Biochemist: The target is the MgtE intracellular N domain-containing protein from Ectothiorhodospiraceae.

Target sequence: MTELMNNTATTLDTAANDAVHALPWTDGALETVNTAVRMGEYGAARLRFLKLAEQSQIRVLQHIPQKEAIRLAGGLPPYTVARLFEQLPRPLGRAIIQALPEVKRQGVVVILNHRRSHAPRQQAMG

Starting minibinder: SIEKDIKEFIKELDFDDREGLINKFIDLVMLVLEDYRNKLSKEALFNYAKFAFNLAKKEAKKRNKEIEEEFEEKEEDFYDLIKKLLKNYQ

Predicted structure:
């Protein structure tokens, strides 16, 4: 009977942990960052965020409330912010950039202008 | 020193994880240059960005030709970007 109890306890613990970590596509990555954001741990949230694939980064910023997305993005490297701005919905991207400290915002603008110059299909606005 | 900081961050790059490697490299260079923006001239900062790029390319060559080729394809674009960024420094 000891074997039965031992196997049951081990299976339950392993299955619960594996199910959380083995979520096949999006909930695990999003939940890891969202949990840190909800706890106000933005340093940890940014470290987790920076490890995500770019598509997941975009999804996180669109999924969490805008105030928290702005705060999360405010501590990211300017090259990351620029790349994300190009793919985010315009209102969110503008809100993020406008909330940046002046020096960091200037760096993001330089990067965005550089990337536009090297993307020929985009230069119709002038 | 900026040279030591550059060598250390390049050791931390995961050259076996190719997705986003170039973007992460650029992010790290910009963080280091920002730390030294008021301590070094623009010319020195550019030269250290070149040093970082060449060191990363050398490390990529040791591991995988495809990764090395990606750095080579981005080299001129990287230098152009750094020059533009440095114009906004003092």
């Amino acid at each position: 009977m000891t074997e039965l109890m031992n196997n049951t306890a081990t299976t339950l613990d392993t299955a619960a942990n594996d199910a959380v970590h083995a979520l096949p596509w999006t909930d695990g990555a999003l939940e890891t960052v969202n949990t840190a954001v909800r706890m106000g741990e933005y340093g940890a949230a940014r470290l987790r965020f920076l490890k995500l694939a770019e598509q997941s980064q975009i999804r996180v910023l669109q999924h969490i409330p805008q105030k928290e997305a702005i705060r999360l993005a405010g501590g990211l490297p300017p090259y990351t912010v620029a790349r994300l701005f190009e793919q985010l919905p315009r209102p969110l991207g503008r809100a993020i950039i406008q909330a940046l400290p002046e020096v960091k915002r200037q760096g993001v603008v330089v990067i965005l202008n550089h990337r536009r110059s090297h993307a020929p299909r985009q230069q119709a606005m002038g | 020193s900026i040279e030591k900081d550059i060598k250390e961050f390049i050791k931390e790059l995961d050259f076996d994880d190719r997705e986003g490697l170039i973007n992460k490299f650029i992010d790290l260079v910009m963080l280091v240059l920002e730390d030294y923006r008021n301590k070094l001239s623009k010319e020195a900062l550019f030269n250290y960005a070149k040093f970082a790029f060449n060191l990363a390319k050398k490390e990529a060559k040791k591991r995988n030709k495809e990764i090395e080729e990606e750095f080579e394809e981005k080299e001129e674009d990287f230098y152009d970007l750094i020059k533009k960024l440095l114009k906004n420094y003092q």

Structural biologist: All structures and binding effects here are model predictions, not experimental findings.

Biochemist: Is predicted binding worse or better with the binder substitutions I26→D and L85→K?

Structural biologist: Worse, and the complex has no reliable pose. I26 rests against the target's Y79, while L85 grazes its G107. Charges probably suit these nonpolar contacts poorly, but neither substitution can be blamed alone. The starting design stays.

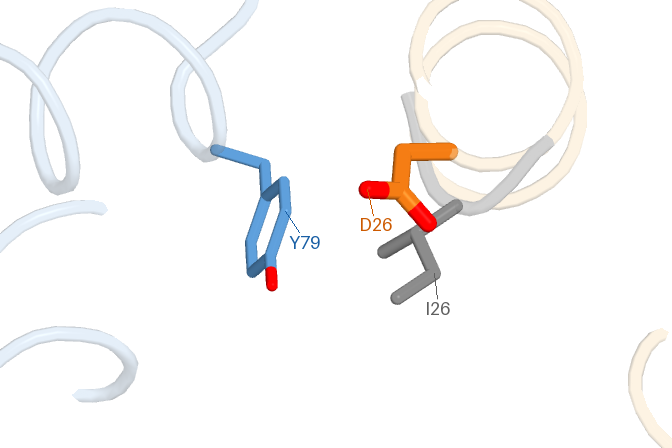
I26→D overlaid on the earlier pose beside Y79, with the old side chain gray, the new one orange and target residues blue. In every panel, a dashed line is a polar contact in that particular model; some don't hold up in repeat predictions, and the text doesn't count them.

Biochemist: If we swap in N23→D, does the modelled binder hold on any differently?

Structural biologist: Yes, far better. Like asparagine, aspartate hydrogen-bonds to the target's Y79 and packs against Y79 and R83. Its charge lands near the target's negative E54, but attraction to R83 and R115 plausibly outweighs that. This becomes the best design so far.

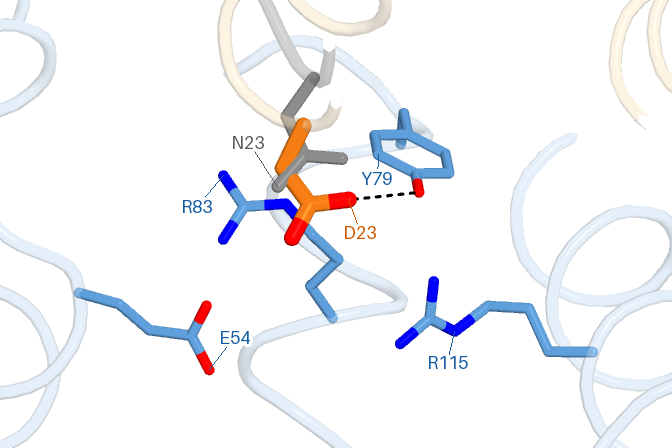
N23→D with target residues E54, Y79, R83 and R115.

Biochemist: Does K84→R weaken or strengthen the predicted grip?

Structural biologist: It weakens it. Lysine hydrogen-bonds to the target's H114, whereas arginine lies against its V110. Losing that bond may be the cost, even though the binder's L31 gains contact with the target's L50. We keep lysine.

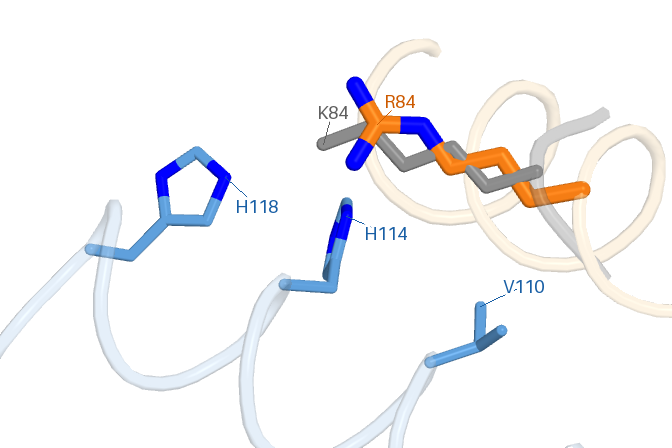
K84→R with target residues V110, H114 and H118.

Biochemist: Is E34→R a gain or a loss in the predictions?

Structural biologist: Seemingly a large loss, with no dependable pose. Glutamate packs against the target's P78, near its K104, so a positive side chain might be repelled there. E34 stays.

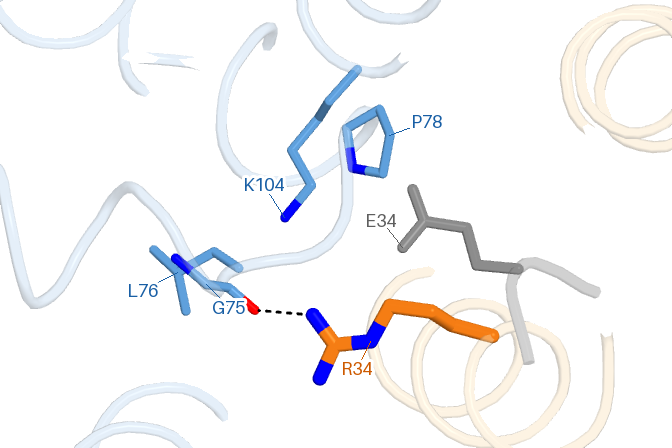
E34→R with target residues G75, L76, P78 and K104.

Biochemist: Is computed binding worse or better with D77→G?

Structural biologist: Worse. Aspartate hydrogen-bonds to the target's H114 and packs against H114 and H118, while glycine only brushes H114. The binder's K84 loses its bond to H114 too, and a new salt bridge from binder E12 to target K51 apparently cannot compensate. Glycine may also loosen the helix, and we leave it out.

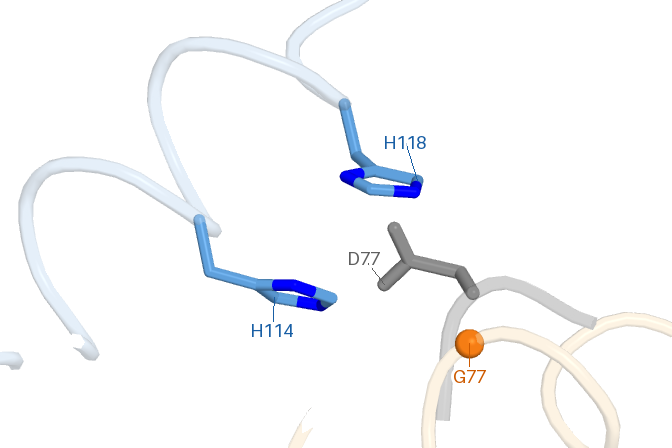
D77→G with target residues H114 and H118.

Biochemist: With M30→F, is the predicted hold any different?

Structural biologist: Yes, it holds better. Methionine touches the target's Y79 and I111, and phenylalanine reaches P78 as well. The ring probably fills this hydrophobic patch more fully, although the binder's D27 loses a hydrogen bond to the backbone of the target's T80. F30 joins D23 in the best design so far.

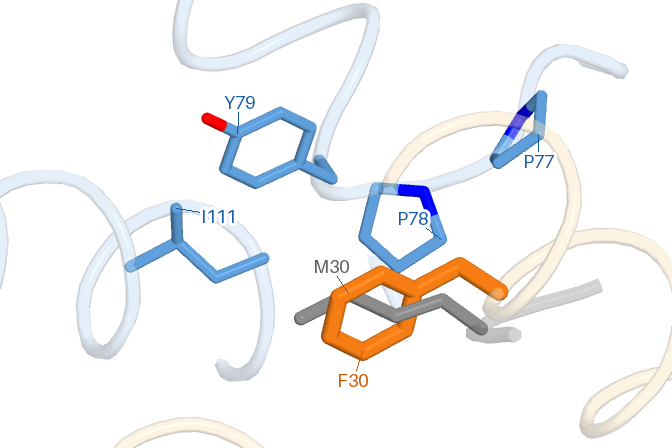
M30→F with target residues P77, P78, Y79 and I111.

Biochemist: Does K58→E weaken or strengthen the modelled grip?

Structural biologist: Neither; it is essentially unchanged. This position on the binder's third helix makes no lasting target contact with either charge, which probably explains the tolerance. We keep K58.

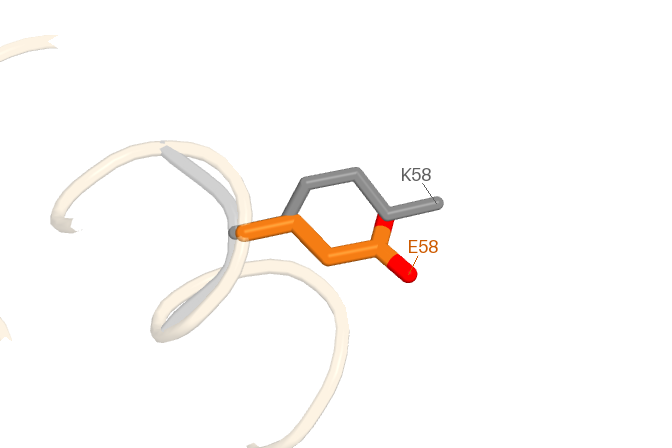
K58→E, with no target residue close enough to draw.

Biochemist: Is N88→I a predicted gain or loss?

Structural biologist: Seemingly a wash. Asparagine packs against the target's V110, and isoleucine extends that to V103 and Q106, while the binder's D77 gains a hydrogen bond to the target's H118. The added contacts bring no clear benefit, so this candidate is set aside.

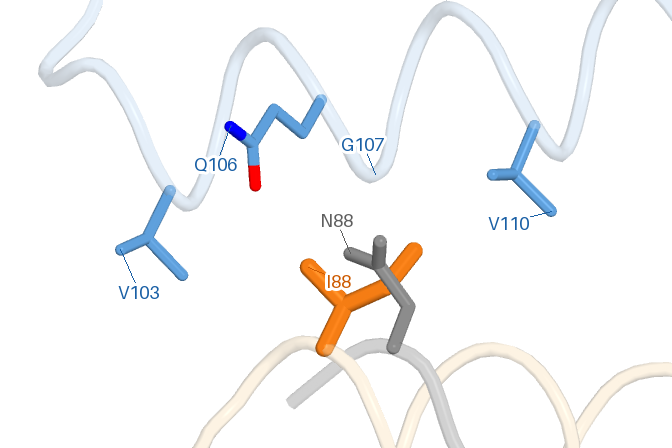
N88→I with target residues V103, Q106, G107 and V110.

Biochemist: Is binding expected to be worse or better with D23→R and L31→D together?

Structural biologist: Far worse, and the binder has no convincing placement. In the best design so far, D23 forms a salt bridge with the target's R115, and L31 packs against its P77. Arginine would face other arginines, and aspartate would put a charge against proline. Either could hurt, and neither is kept.

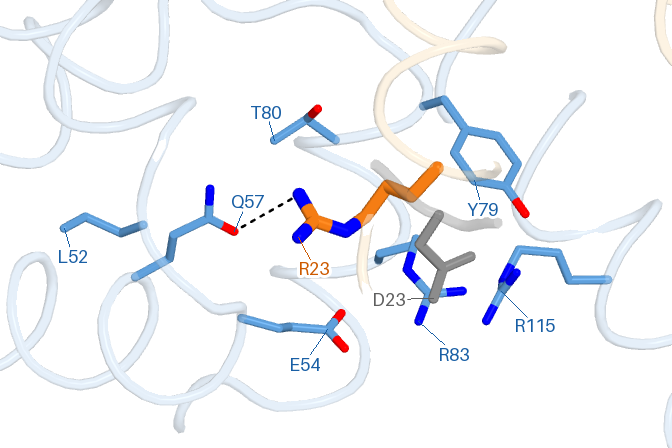
D23→R with target residues L52, E54, Q57, Y79, T80, R83 and R115.

Biochemist: If we swap in D23→N alone, does the modelled hold change?

Structural biologist: Yes, it loses a great deal. Asparagine preserves the hydrogen bond to the target's Y79 and the packing on Y79 and R83, but gives up the R115 salt bridge. Since the two side chains are so similar in shape, this reversal points to the negative charge. D23 stays.

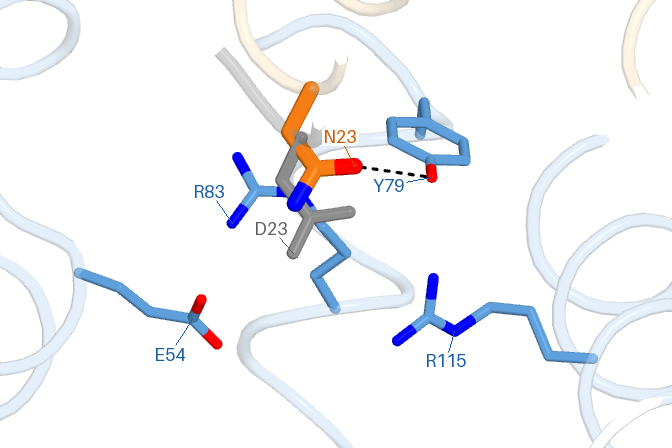
D23→N with target residues E54, Y79, R83 and R115.

Biochemist: Does D80→Y weaken or strengthen the computed grip?

Structural biologist: It weakens it greatly. Both side chains pack against the target's H114, but with tyrosine the binder's K84 loses its bond to that histidine. The binder's K24 also shifts its backbone partner on the target from L50 to K51. The bulky ring may disturb the fit, though the contacts don't fully explain so large a drop. We keep D80.

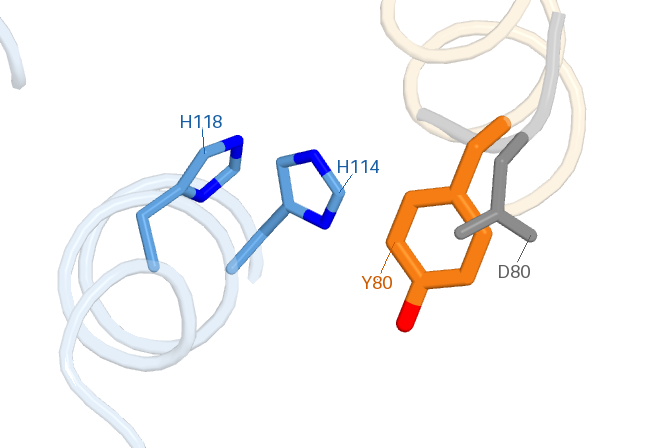
D80→Y with target residues H114 and H118.

Biochemist: Are I26→Y and D27→T together a predicted gain or loss?

Structural biologist: Seemingly a large loss, leaving no trustworthy pose. I26 packs against the target's Y79, while D27 touches its L50, hydrogen-bonds to T80 and forms a salt bridge with R83. Tyrosine might crowd Y79, and threonine cannot supply the charge. Their effects can't be separated, and both are dropped.

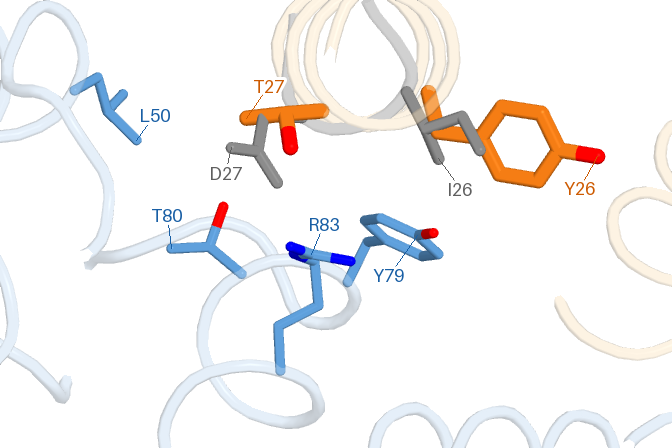
D27→T and I26→Y with target residues L50, Y79, T80 and R83.

Biochemist: Is predicted binding worse or better with L31→M and N88→I?

Structural biologist: Better. Methionine sits against the target's P77 as leucine does, and isoleucine adds Q106 to the existing V110 contact. Because N88→I alone makes little difference, the gain seems to need methionine, either by itself or in combination. Its flexibility may improve the fit, but the contacts don't show how. Both enter the best design so far.

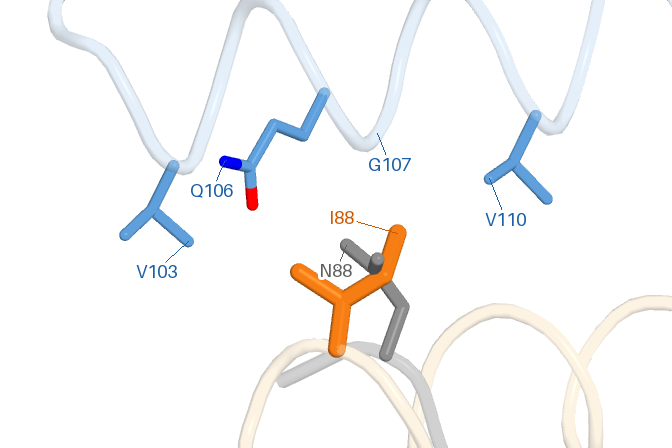
N88→I with target residues V103, Q106, G107 and V110.

Biochemist: If we swap in L85→Y, does the modelled binder hold on differently?

Structural biologist: Yes, it holds better. Leucine touches the target's G107, while tyrosine spans P78, G107 and I111. Glycine's missing side chain probably leaves room for the ring, on the same patch that the binder's F30 covers. The binder's D77 also gains a backbone hydrogen bond with target H114, though binder E34 loses a salt bridge to target K104. We carry Y85 forward.

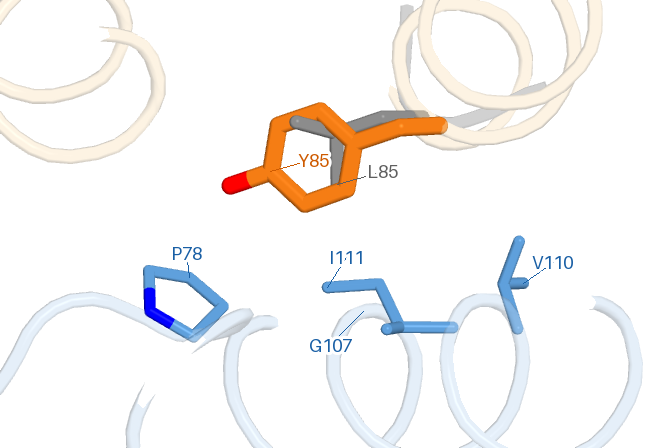
L85→Y with target residues P78, G107, V110 and I111.

Biochemist: Do K83→D and K84→D weaken or strengthen the expected grip?

Structural biologist: Neither, really. Binder position 83 has no stable target contact either way, and aspartate at 84 hydrogen-bonds to the target's H114 just as lysine does. Histidine can donate or accept such bonds, so the bond may matter more than the charge, consistent with arginine's poorer showing. Both lysines stay.

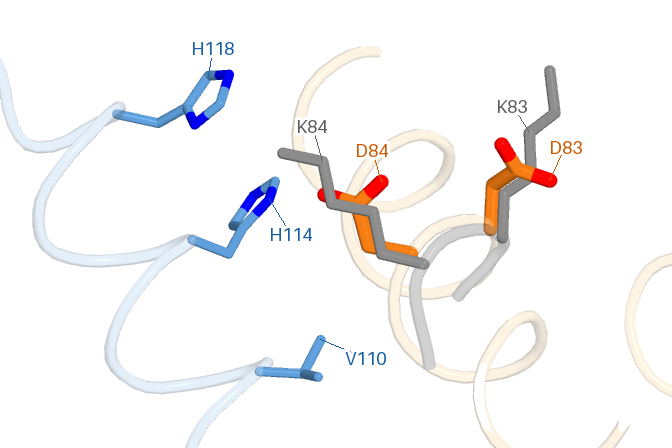
K84→D and K83→D with target residues V110, H114 and H118.

Biochemist: Is L81→T a gain or a loss for predicted binding?

Structural biologist: Seemingly neither. Leucine packs against the target's Y79, I111 and H114. The smaller threonine loses Y79 but adds a hydrogen bond to H114, perhaps an even trade. We keep leucine.

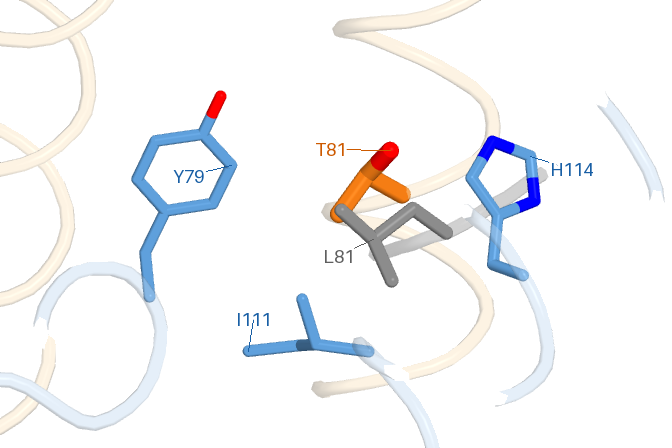
L81→T with target residues Y79, I111 and H114.

Biochemist: Which design comes out best overall?

Structural biologist: The one carrying N23→D, M30→F, L31→M, L85→Y and N88→I. It is predicted to bind far better than the starting design, with a confidently modelled interface.

Its sequence: SIEKDIKEFIKELDFDDREGLIDKFIDLVFMVLEDYRNKLSKEALFNYAKFAFNLAKKEAKKRNKEIEEEFEEKEEDFYDLIKKYLKIYQ

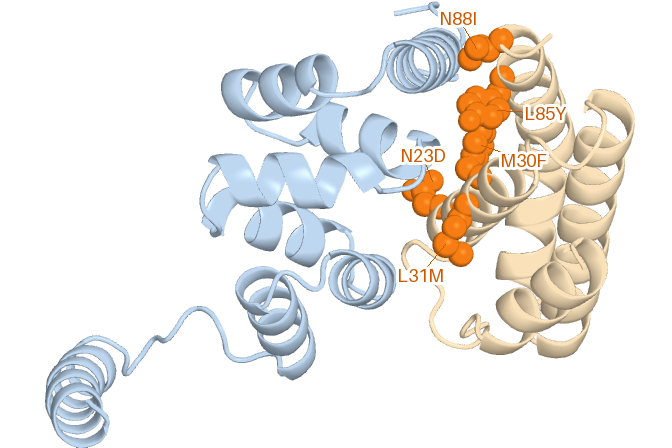
The final complex, with the target pale blue, the binder pale orange and side chains that differ from the start as orange spheres.

Biochemist: What does this target want from a binder?

Structural biologist: The predictions favor a hydrophobic center with polar edges, presented by the binder's second and fourth helices. Aromatic side chains at 30 and 85 cover the target's P78 and I111, supported by binder I26 and L81 against target Y79, and M31 against P77. Position 81 also tolerates threonine, and isoleucine at 88 does little alone.

At one edge, the clearest preference is for aspartate at 23, near the target's R83 and R115, with the binder's D27 also pairing with R83. At the other, the target's H114 seems to want hydrogen-bond partners at binder positions 77 and 84.

The predictions argue against removing the negative charge at 23, and against arginine at 34 or 84, glycine at 77 and tyrosine at 80. Charges at the nonpolar positions 26, 31 and 85 also look risky, as do tyrosine at 26 and threonine at 27, though these appear only in paired substitutions.